# Mutations in an antibody Fv against the biphenyl dioxygenase ferredoxin subunit

The target was the biphenyl dioxygenase ferredoxin subunit.

Target sequence: MSERQRVCAIEDVPPGKAGEFVVDDRIVAIYNVDGKFFALDGVCPHAGGPLGKGHLMGTRITCPWHGWQFDVTTGRHCLTPNIEQQRFEVTVEGDDVFVELS

Starting Fv, numbered sequentially along each chain: VH: QVQLQQSGPRLVRPSQTLSLTCAISGDSVTNEGAQWSWIRQSPSRGLEWLGRTRWLGEWVNDYAVSVKSRITVNPDTSRNQFTLQLNSVTPEDTALYYCARFGYEDLGLSDPLFEYWGQGTLVTVSS VL: QSALTQPASVSGSPGQSITISCTGTSSDLRYLSYANWYQQHPDKAPKVLLYEASKRPSGVSSRFSGSKSGNTASLTISGLQAEDQADYHCSSESYDYGLVFGGGTKLTVL

This is the structural model for those sequences.
């Protein structure tokens, strides 16, 4: 069981928003969907674009560079589900958001 | 076929707002793959991307840092067009202004959308 | 300053091959994997020649090719023709600044 890493405060990623963070030398994207938090690898598999700086609408994140879209709950690309971004398990304790990297 | 037709004034006084319109035919401003962009070109700065709007179930705007405090790009679905507003212009804003469609079909999985550029509008900022 | 550097001018004779470079700073190396190249004739809007460093849109001659090595993207025009006399621009996405263009390269066909 990999150890949890603190990523941010819940207030750092308001509902409907995304955030980009560096955790243990990895870029992690955190998404707040109606108070529930999800995490993906923050590096878009297309060209390395910043998935944590994209536009979140519902559960769909759009990479700001070339418009690739992923479902944050599954990590899958919205049009071609065999393209999959790594997800991380998220837990919230008090005001803190944690992820399990691996 | 897609066409982008620009309109707007060619002379703007310093401190005023530059406003240009780009009318779209052959596509919809709500095309989810499209990024409706404004670019300008001058001898001293070359090509300079200013900003864009795009429809992703709601309107999402991105602006170049150099103009972010002064720029607005507005879509108009009823007229199928988008506009540029650049506030507080100075002579340094004198340039040839283009609107353009960038982007990719199929949310970036396919070839780029065929890029289309408007005809260009030379805007002079002078007293 | 531009994050993308191009030579100001290049020249070549008909039938030759020429190459135009586009170099990013070390902080921008990853962005050049998706560089675009544009051709612009006088009084015309730019026209895309290459996207994703090396891919050609339908209708663009195979005389135009592209490559990337390290922090430099290159446009090569083989079999140079008089009609190739134009300005050439590279562009790429920037991590913090949106779309960025190089300063442009004027190609003269001798």
């Amino acid at each position: 069981m990999s150890e949890r890493q603190r990523v941010c405060a819940i207030e750092d990623v308001p509902p409907g928003k995304a955030g980009e963070f560096v955790v243990d030398d990895r870029i992690v994207a955190i998404y707040n969907v109606d108070g529930k938090f999800f995490a993906l690898d923050g590096v878009c598999p297309h060209a390395g674009g910043p998935l944590g700086k994209g536009h979140l609408m519902g559960t769909r994140i759009t990479c700001p560079w070339h418009g690739w879209q992923f479902d944050v709950t599954t990590g899958r690309h919205c049009l071609t589900p065999n393209i999959e971004q790594q997800r991380f398990e998220v837990t919230v304790e008090g005001d803190d958001v944690f992820v399990e990297l691996s | 076929q897609v066409q982008l037709q620009q309109s707007g004034p060619r002379l703007v006084r310093p401190s005023q707002t530059l406003s240009l319109t780009c009318a779209i035919s052959g596509d919809s401003v709500t095309n989810e793959g499209a990024q409706w962009s404004w670019i300008r070109q001058s001898p001293s700065r070359g090509l300079e991307w200013l900003g864009r709007t795009r429809w992703l179930g709601e309107w999402v705007n991105d602006y170049a840092v150099s103009v972010k405090s002064r720029i607005t790009v507005n879509p108009d679905t009823s007229r199928n067009q988008f506009t540029l507003q650049l506030n507080s212009v100075t002579p340094e804003d004198t340039a040839l202004y283009y609107c353009a469609r960038f982007g990719y079909e199929d949310l970036g999985l396919s070839d780029p959308l065929f890029e289309y550029w408007g005809q260009g509008t030379l805007v002079t900022v002078s007293s | 300053q531009s994050a993308l550097t191009q030579p100001a001018s290049v020249s070549g004779s008909p039938g030759q091959s020429i190459t135009i470079s586009c170099t990013g700073t070390s902080s921008d190396l990853r962005y050049l994997s998706y560089a675009n190249w544009y051709q612009q004739h006088p009084d015309k809007a730019p026209k895309v020649l290459l996207y994703e460093a090396s891919k050609r849109p339908s209708g663009v001659s195979s005389r135009f090719s592209g490559s990337k090595s390290g922090n430099t993207a290159s446009l090569t025009i083989s079999g140079l023709q008089a009609e190739d006399q134009a300005d050439y621009h590279c562009s790429s996405e920037s991590y913090d600044y949106g779309l960025v263009f190089g300063g442009g390269t004027k190609l003269t066909v001798l």

All structures and binding effects were predicted computationally, and none was measured.

## VL Tyr34→Phe + VL Glu93→Tyr

In the starting design, VL Tyr34 lay against target Ala47 and His66, and VL Glu93 against target Trp65. With Phe and Tyr in their places, the variant was predicted to be a better binder and became the reference, the running best on which further mutations were made.

VL Phe34 met target His46 and Ala47, while VL Tyr93 covered target Trp65 and His66 and hydrogen-bonded to the Trp65 backbone. VH Arg54 lost its bond to the target Pro64 backbone. A ring bearing a hydroxyl plausibly suited this aromatic patch better than a carboxylate, although either mutation could have contributed.

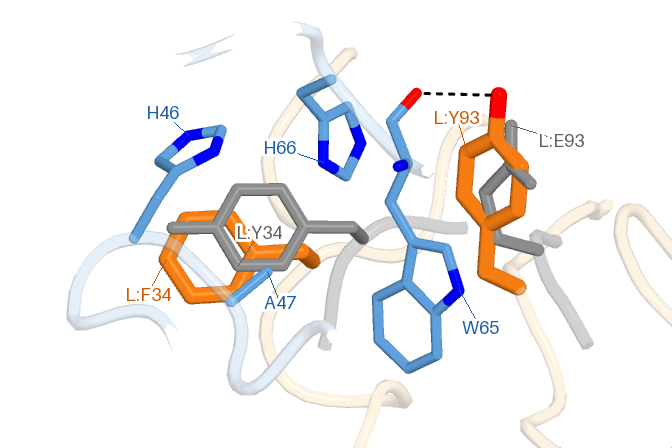
VL Tyr34→Phe + VL Glu93→Tyr, with old side chains gray, new ones orange, and target His46, Ala47, Trp65 and His66 blue. Only one of the repeated predictions is pictured each time, with dashes for its possible hydrogen bonds; the discussion ignores those that don't recur across predictions.

## VH Asp106→Leu + VL Tyr93→Val

Leu replaced VH Asp106, which grazed target Leu79, and Val replaced VL Tyr93, the partner of target Trp65 and His66. What followed for predicted binding was severe impairment, and the reference stood.

The complex could not be modelled reliably. Valine probably lacked the reach and hydrogen bonding of tyrosine, but the VH mutation may also have mattered.

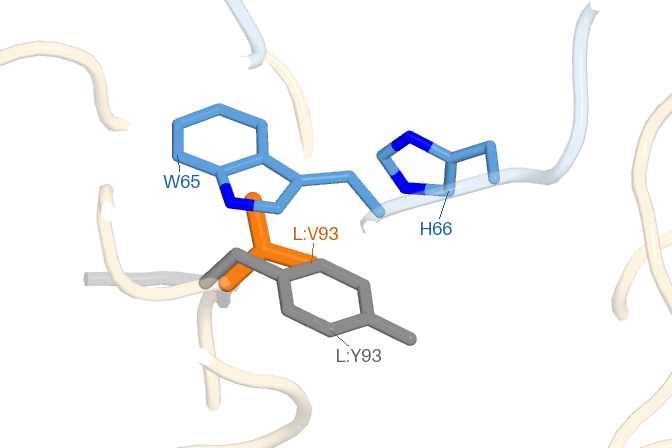
VL Tyr93→Val beside target Trp65 and His66.

## VH Gly103→Asp + VL Tyr93→Asn

VH Gly103, which had no stable target contact, became Asp, while VL Tyr93, bonded to the target Trp65 backbone, became Asn. The prediction read as a large loss in affinity, and neither mutation was kept.

VL Asn93 still touched target Trp65 but hydrogen-bonded to His66 instead. VH Asp103 found no lasting partner, and the VH Gly108 backbone lost its bond to target Trp68. Replacing a flexible glycine may have disturbed CDR-H3, compounding the removal of the ring.

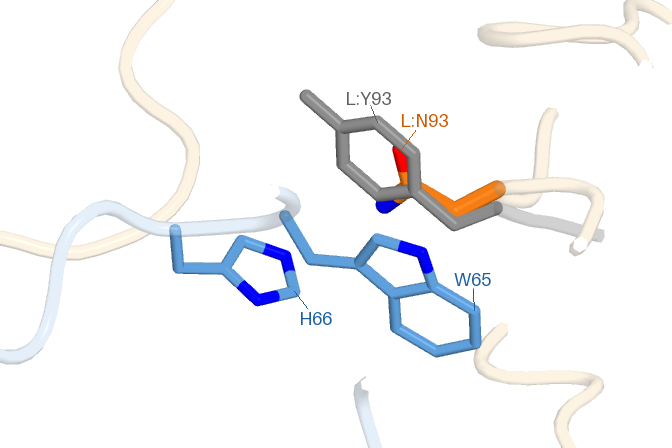
VL Tyr93→Asn with target Trp65 and His66.

## VH Arg54→Leu + VH Leu56→Thr

In CDR-H2, VH Arg54 skimmed target Thr62, Cys63, Pro64 and Gly67, and VH Leu56 rested on target His55 and Thr62. Carrying Leu and Thr instead, the Fv was expected to bind far less readily and was set aside.

No dependable binding geometry emerged. The smaller, polar threonine may have given up hydrophobic packing, though its effect could not be separated from the removal of the arginine.

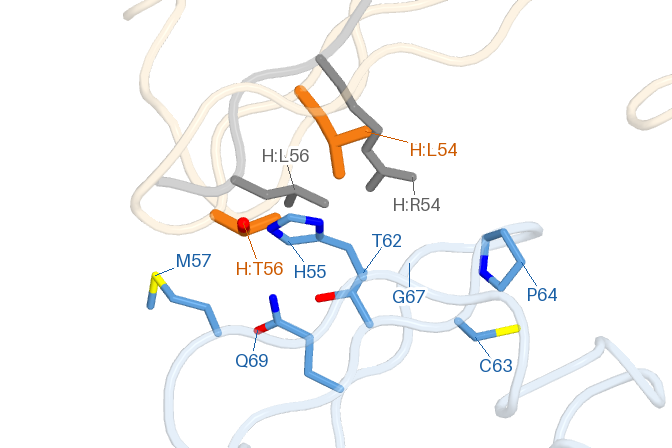
VH Arg54→Leu + VH Leu56→Thr near target His55, Thr62, Cys63, Pro64 and Gly67.

## VH Tyr104→Phe + VL Tyr93→Pro

VH Tyr104 and VL Tyr93, both in contact with target His66, became Phe and Pro respectively. This was computed to be a worse binder, leaving the reference unchanged.

VH Phe104 stayed against target His66. VL Pro93 touched only target Trp65, to which the VL Ser94 backbone now bonded. Contacts from CDR-H3 to target Trp68 and Gln69, and from VL Tyr95 to target Lys53, disappeared. The new bond apparently could not make up for these and for the lost tyrosine interactions.

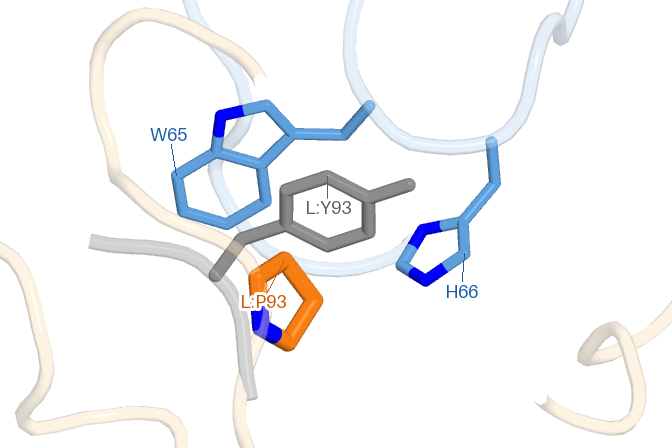
VL Tyr93→Pro next to target Trp65 and His66.

## VH Glu32→Tyr + VL Tyr93→Asp

Tyr replaced VH Glu32, which formed a salt bridge with target Arg60, and Asp replaced VL Tyr93 at target Trp65 and His66. The modelled consequence was greatly impaired binding, and the pair was discarded.

The Fv could not be placed with confidence. Neutral tyrosine cannot form the salt bridge and aspartate has no ring, so both sites may have suffered.

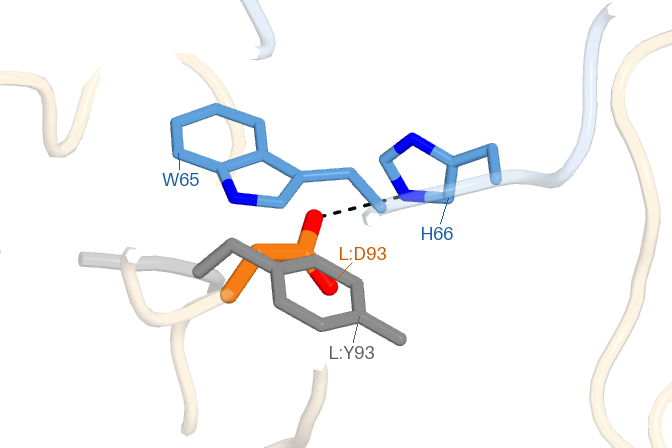
VL Tyr93→Asp alongside target Trp65 and His66.

## VH Glu58→Arg + VL Tyr31→Asn

VH Glu58, which hydrogen-bonded to target His55 and lay against it and Met57, became Arg. VL Tyr31, resting on target Trp65, became Asn. The calculation pointed to a large loss in affinity, so the reference was retained.

Without a trustworthy structure, the cause remained open. Charge reversal beside target His55 and reduced aromatic cover of Trp65 were both plausible.

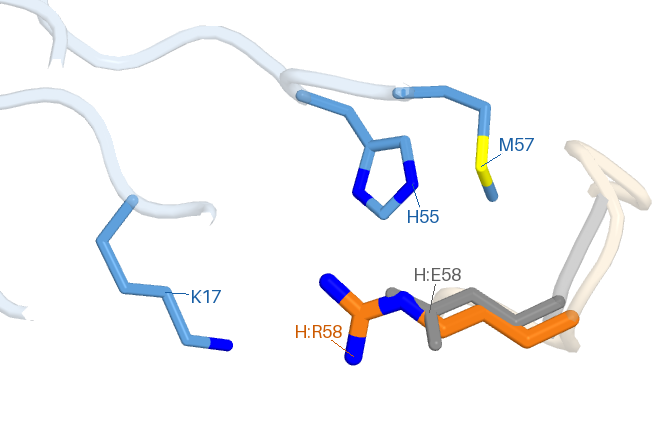
VH Glu58→Arg laid onto the reference pose, with target Lys17, His55 and Met57.

## VH Val60→Ile + VL Tyr93→Glu

VH Val60, against target His55, was enlarged to Ile, and VL Tyr93, against target Trp65 and His66, reverted to Glu. The Fv was now predicted to bind less readily and was not carried forward.

VH Ile60 preserved its contact. VL Glu93 touched target Trp65 but neither bonded to its backbone nor packed against His66, and VL Tyr95 lost its packing on target Pro50. The reversion therefore seemed the likelier cause, though it was not tested alone.

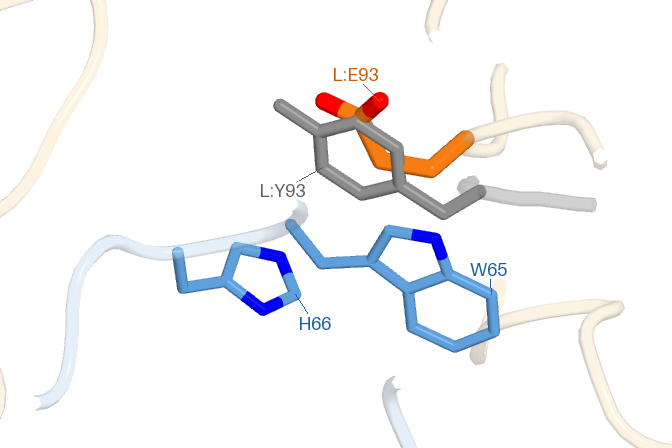
VL Tyr93→Glu beside target Trp65 and His66.

## VH Leu109→Glu + VL Tyr93→Gly

Glu replaced VH Leu109, which sat against target His77 and Leu79, and Gly replaced VL Tyr93 at target Trp65 and His66. The result was a far worse predicted binder, and the reference held.

Its placement on the target was uncertain. Putting a charge on a largely nonpolar patch and deleting an aromatic side chain could each have been costly.

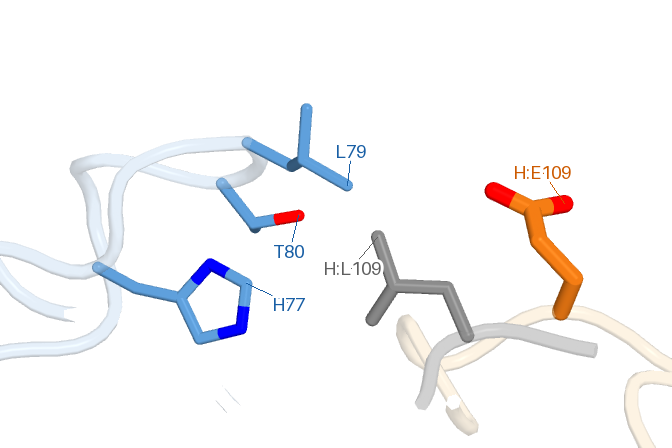
VH Leu109→Glu superimposed on the reference pose, with target His77, Leu79 and Thr80.

## VL Ser94→Asp + VL Tyr95→Arg

In CDR-L3, VL Ser94 brushed target Trp65, while VL Tyr95 hydrogen-bonded to target Glu20 and leaned on Pro50 and Lys53. They were changed to Asp and Arg. Predicted binding was enhanced, and this variant became the reference.

VL Asp94 remained peripheral. VL Arg95 formed a salt bridge with target Glu20, packed against Ile27 and Pro50, and hydrogen-bonded to the Gly48 backbone and, through its own backbone, to Lys53. New hydrogen bonds also linked VH Leu56, VH Tyr104 and VL Arg30 to the target, while VL Phe34 lost its packing. A long cation plausibly suited the acidic site, although the mutations were assessed together.

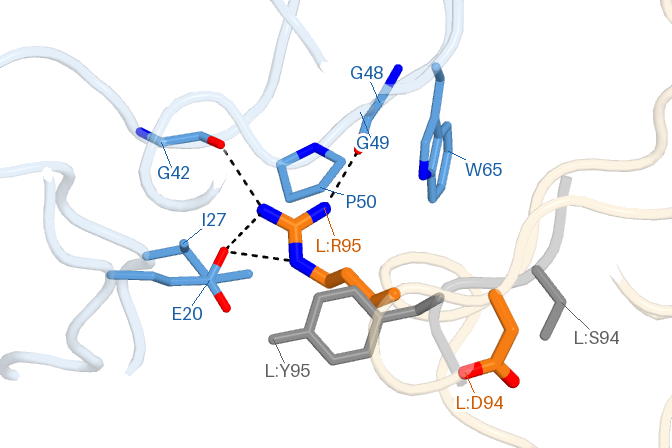
VL Ser94→Asp + VL Tyr95→Arg among target Glu20, Ile27, Gly48, Pro50 and Trp65.

## VH Phe114→Lys

VH Phe114, near the base of CDR-H3 and without persistent target contact, became Lys. The computed reading was a gain in affinity, making this the new reference.

The lysine had no stable target contact either. The VH Gly108 backbone gained a bond to target His77, and VL Phe34 returned to target Ala47. However, VH Tyr104 lost its bond to target His66, and VH Leu109 loosened from target Trp68 and His77. The loop may have shifted, but these exchanges did not clearly explain the gain.

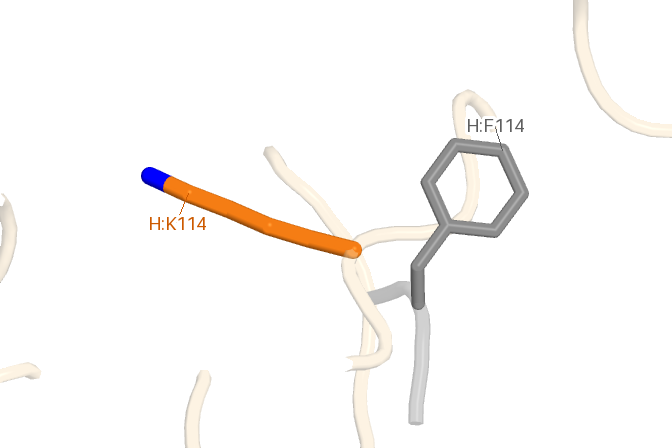
VH Phe114→Lys, with no target residue near enough to be drawn.

## VL Arg95→Met

Met replaced VL Arg95, which in this reference engaged target Glu20, the Gly48 backbone, Pro50 and Trp65. The Fv was then expected to bind much less readily, and arginine was kept.

VL Met95 merely grazed target Lys53. Gains elsewhere, including a salt bridge from VL Arg30 to target Glu20, did not compensate, and VH Gly108 lost its bond to target His77. Because methionine is also long and flexible, this single mutation suggested that arginine's charged, hydrogen-bonding tip was what mattered.

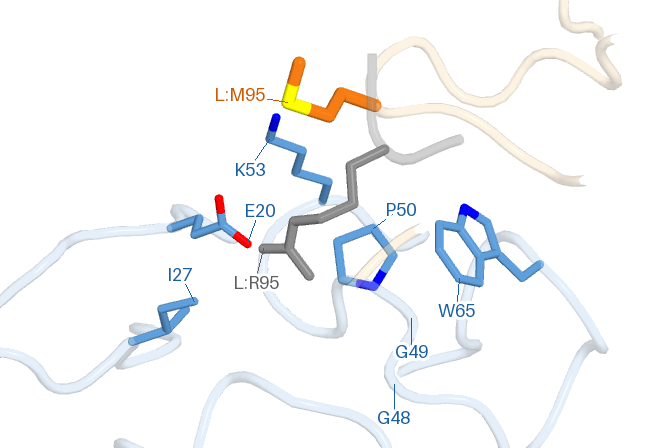
VL Arg95→Met with target Glu20, Gly48, Pro50, Lys53 and Trp65.

## VH Gly57→Ala + VH Leu109→Ile

VH Gly57, lightly touching target Met57 and Arg60, became Ala. VH Leu109, now only skirting target Trp68, Leu79 and Thr80, became Ile. The variant was modelled as a worse binder and was dropped.

Both residues packed more closely, VH Ala57 on target Met57 and VH Ile109 on target Trp68, His77 and Thr80. Yet target Arg60 lost its salt bridge to VH Glu32 and its bond to the VH Leu56 backbone. Those polar interactions appeared to be worth more than the added packing.

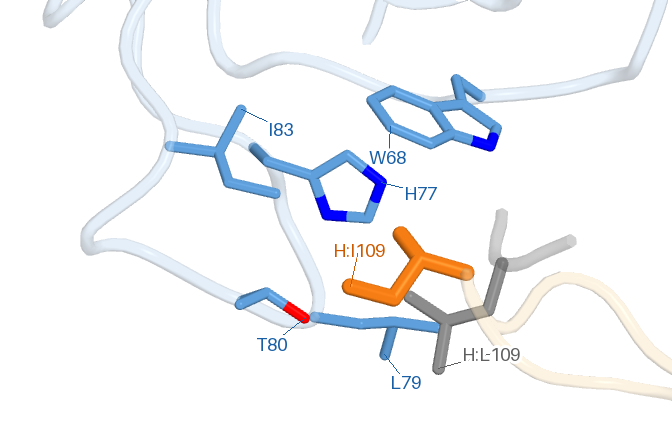
VH Leu109→Ile near target Trp68, His77, Leu79 and Thr80.

## VH Leu107→Pro + VL Arg95→Ser

Pro replaced VH Leu107, which lay on target Gln69, and Ser replaced VL Arg95, the partner of target Glu20. Impairment of predicted binding followed, and the reference remained.

VH Pro107 met target Trp68, His77 and Ile83, but VH Gly108 lost its bond to target His77. VL Ser95 scarcely reached target Lys53 and Trp65, again suggesting a cost for losing the salt bridge. Whether the proline made the decline milder than with methionine could not be established.

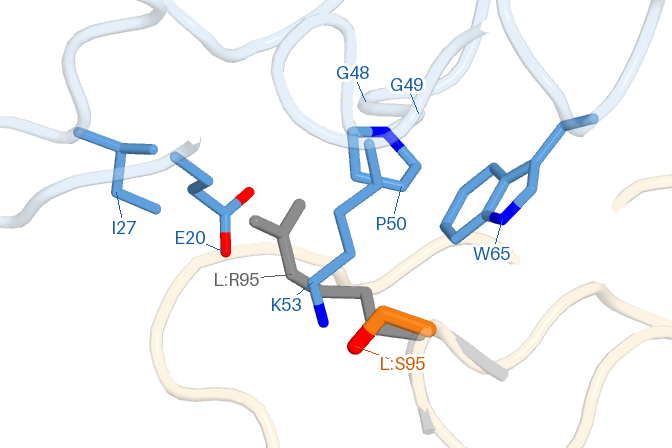
VL Arg95→Ser with target Glu20, Gly48, Pro50, Lys53 and Trp65.

## VH Glu32→Arg

VH Glu32, the CDR-H1 residue paired with target Arg60, became Arg. The prediction indicated a large loss in affinity, and glutamate was retained.

VH Arg32 made no sustained target contact, and interactions with target Gln69, His77 and Ala47 lapsed elsewhere. Exchanging attraction for like-charge repulsion probably unsettled the wider interface.

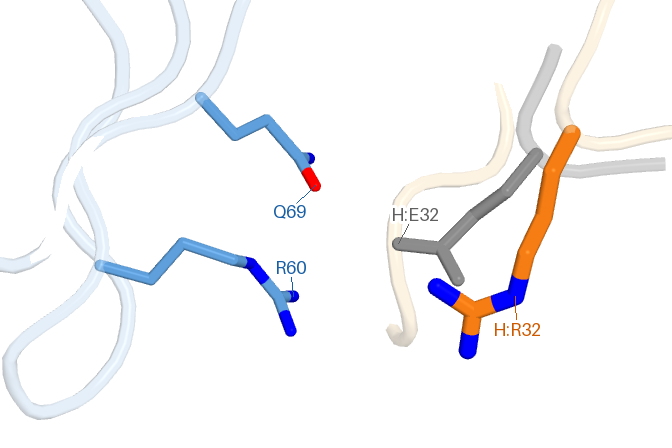
VH Glu32→Arg near target Arg60 and Gln69.

## VL Tyr93→Leu

Leu replaced VL Tyr93, which covered target Trp65 and His66 and bonded to the Trp65 backbone. So altered, the Fv was predicted to bind less readily, and the mutation was not adopted.

Leucine kept the packing but not the hydrogen bond. As nothing else was mutated, this implied that hydrophobic bulk could not fully replace tyrosine's ring and hydroxyl.

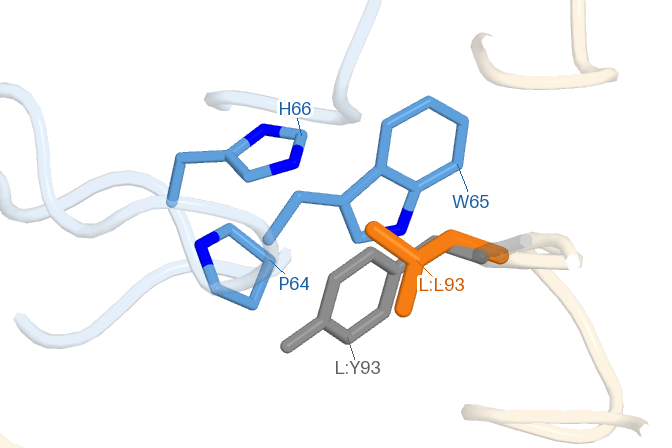
VL Tyr93→Leu beside target Pro64, Trp65 and His66.

## The resulting design and the target's preferences

The best design carried VH Phe114→Lys + VL Tyr34→Phe + VL Glu93→Tyr + VL Ser94→Asp + VL Tyr95→Arg. It was predicted to bind far better than the starting Fv, with a confidently modelled interface.

Final sequence: VH: QVQLQQSGPRLVRPSQTLSLTCAISGDSVTNEGAQWSWIRQSPSRGLEWLGRTRWLGEWVNDYAVSVKSRITVNPDTSRNQFTLQLNSVTPEDTALYYCARFGYEDLGLSDPLKEYWGQGTLVTVSS VL: QSALTQPASVSGSPGQSITISCTGTSSDLRYLSFANWYQQHPDKAPKVLLYEASKRPSGVSSRFSGSKSGNTASLTISGLQAEDQADYHCSSYDRDYGLVFGGGTKLTVL

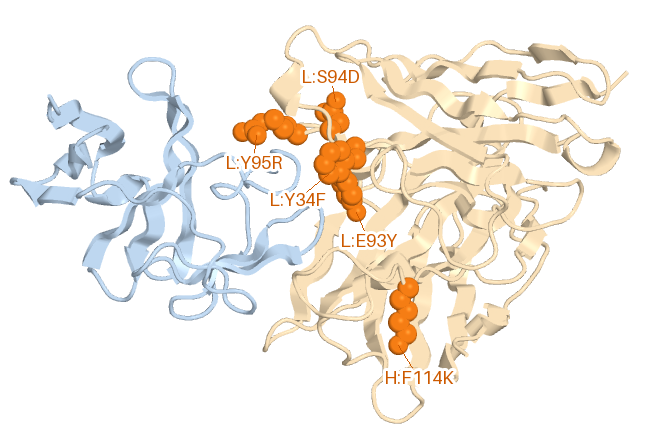
The whole final complex, with the target pale blue, the Fv pale orange and the side chains that differ from the start as orange spheres.

The predictions favored a binder that combined aromatic packing with complementary charges. Single mutations gave the clearest support to tyrosine at VL 93, for target Trp65 and His66, arginine at VL 95, for target Glu20 and the Gly48 backbone, and glutamate at VH 32, for target Arg60. Lysine was also preferred to phenylalanine at VH 114, apparently indirectly.

Other modelled contacts were not tested individually. VH Leu56, VH Glu58 and VH Val60 offered target His55 nonpolar packing and a hydrogen bond, VH Tyr104 and VL Phe34 set rings against the target's His66 and His46 loops, and VL Asp96 paired with target Lys53. The VH Gly108 backbone bonded to target Trp68 and His77.

The predictions disfavored replacing VL Tyr93 with a nonaromatic residue, removing the charge at VL 95, placing a cation opposite target Arg60, and gaining packing at the expense of the polar bonds to that arginine.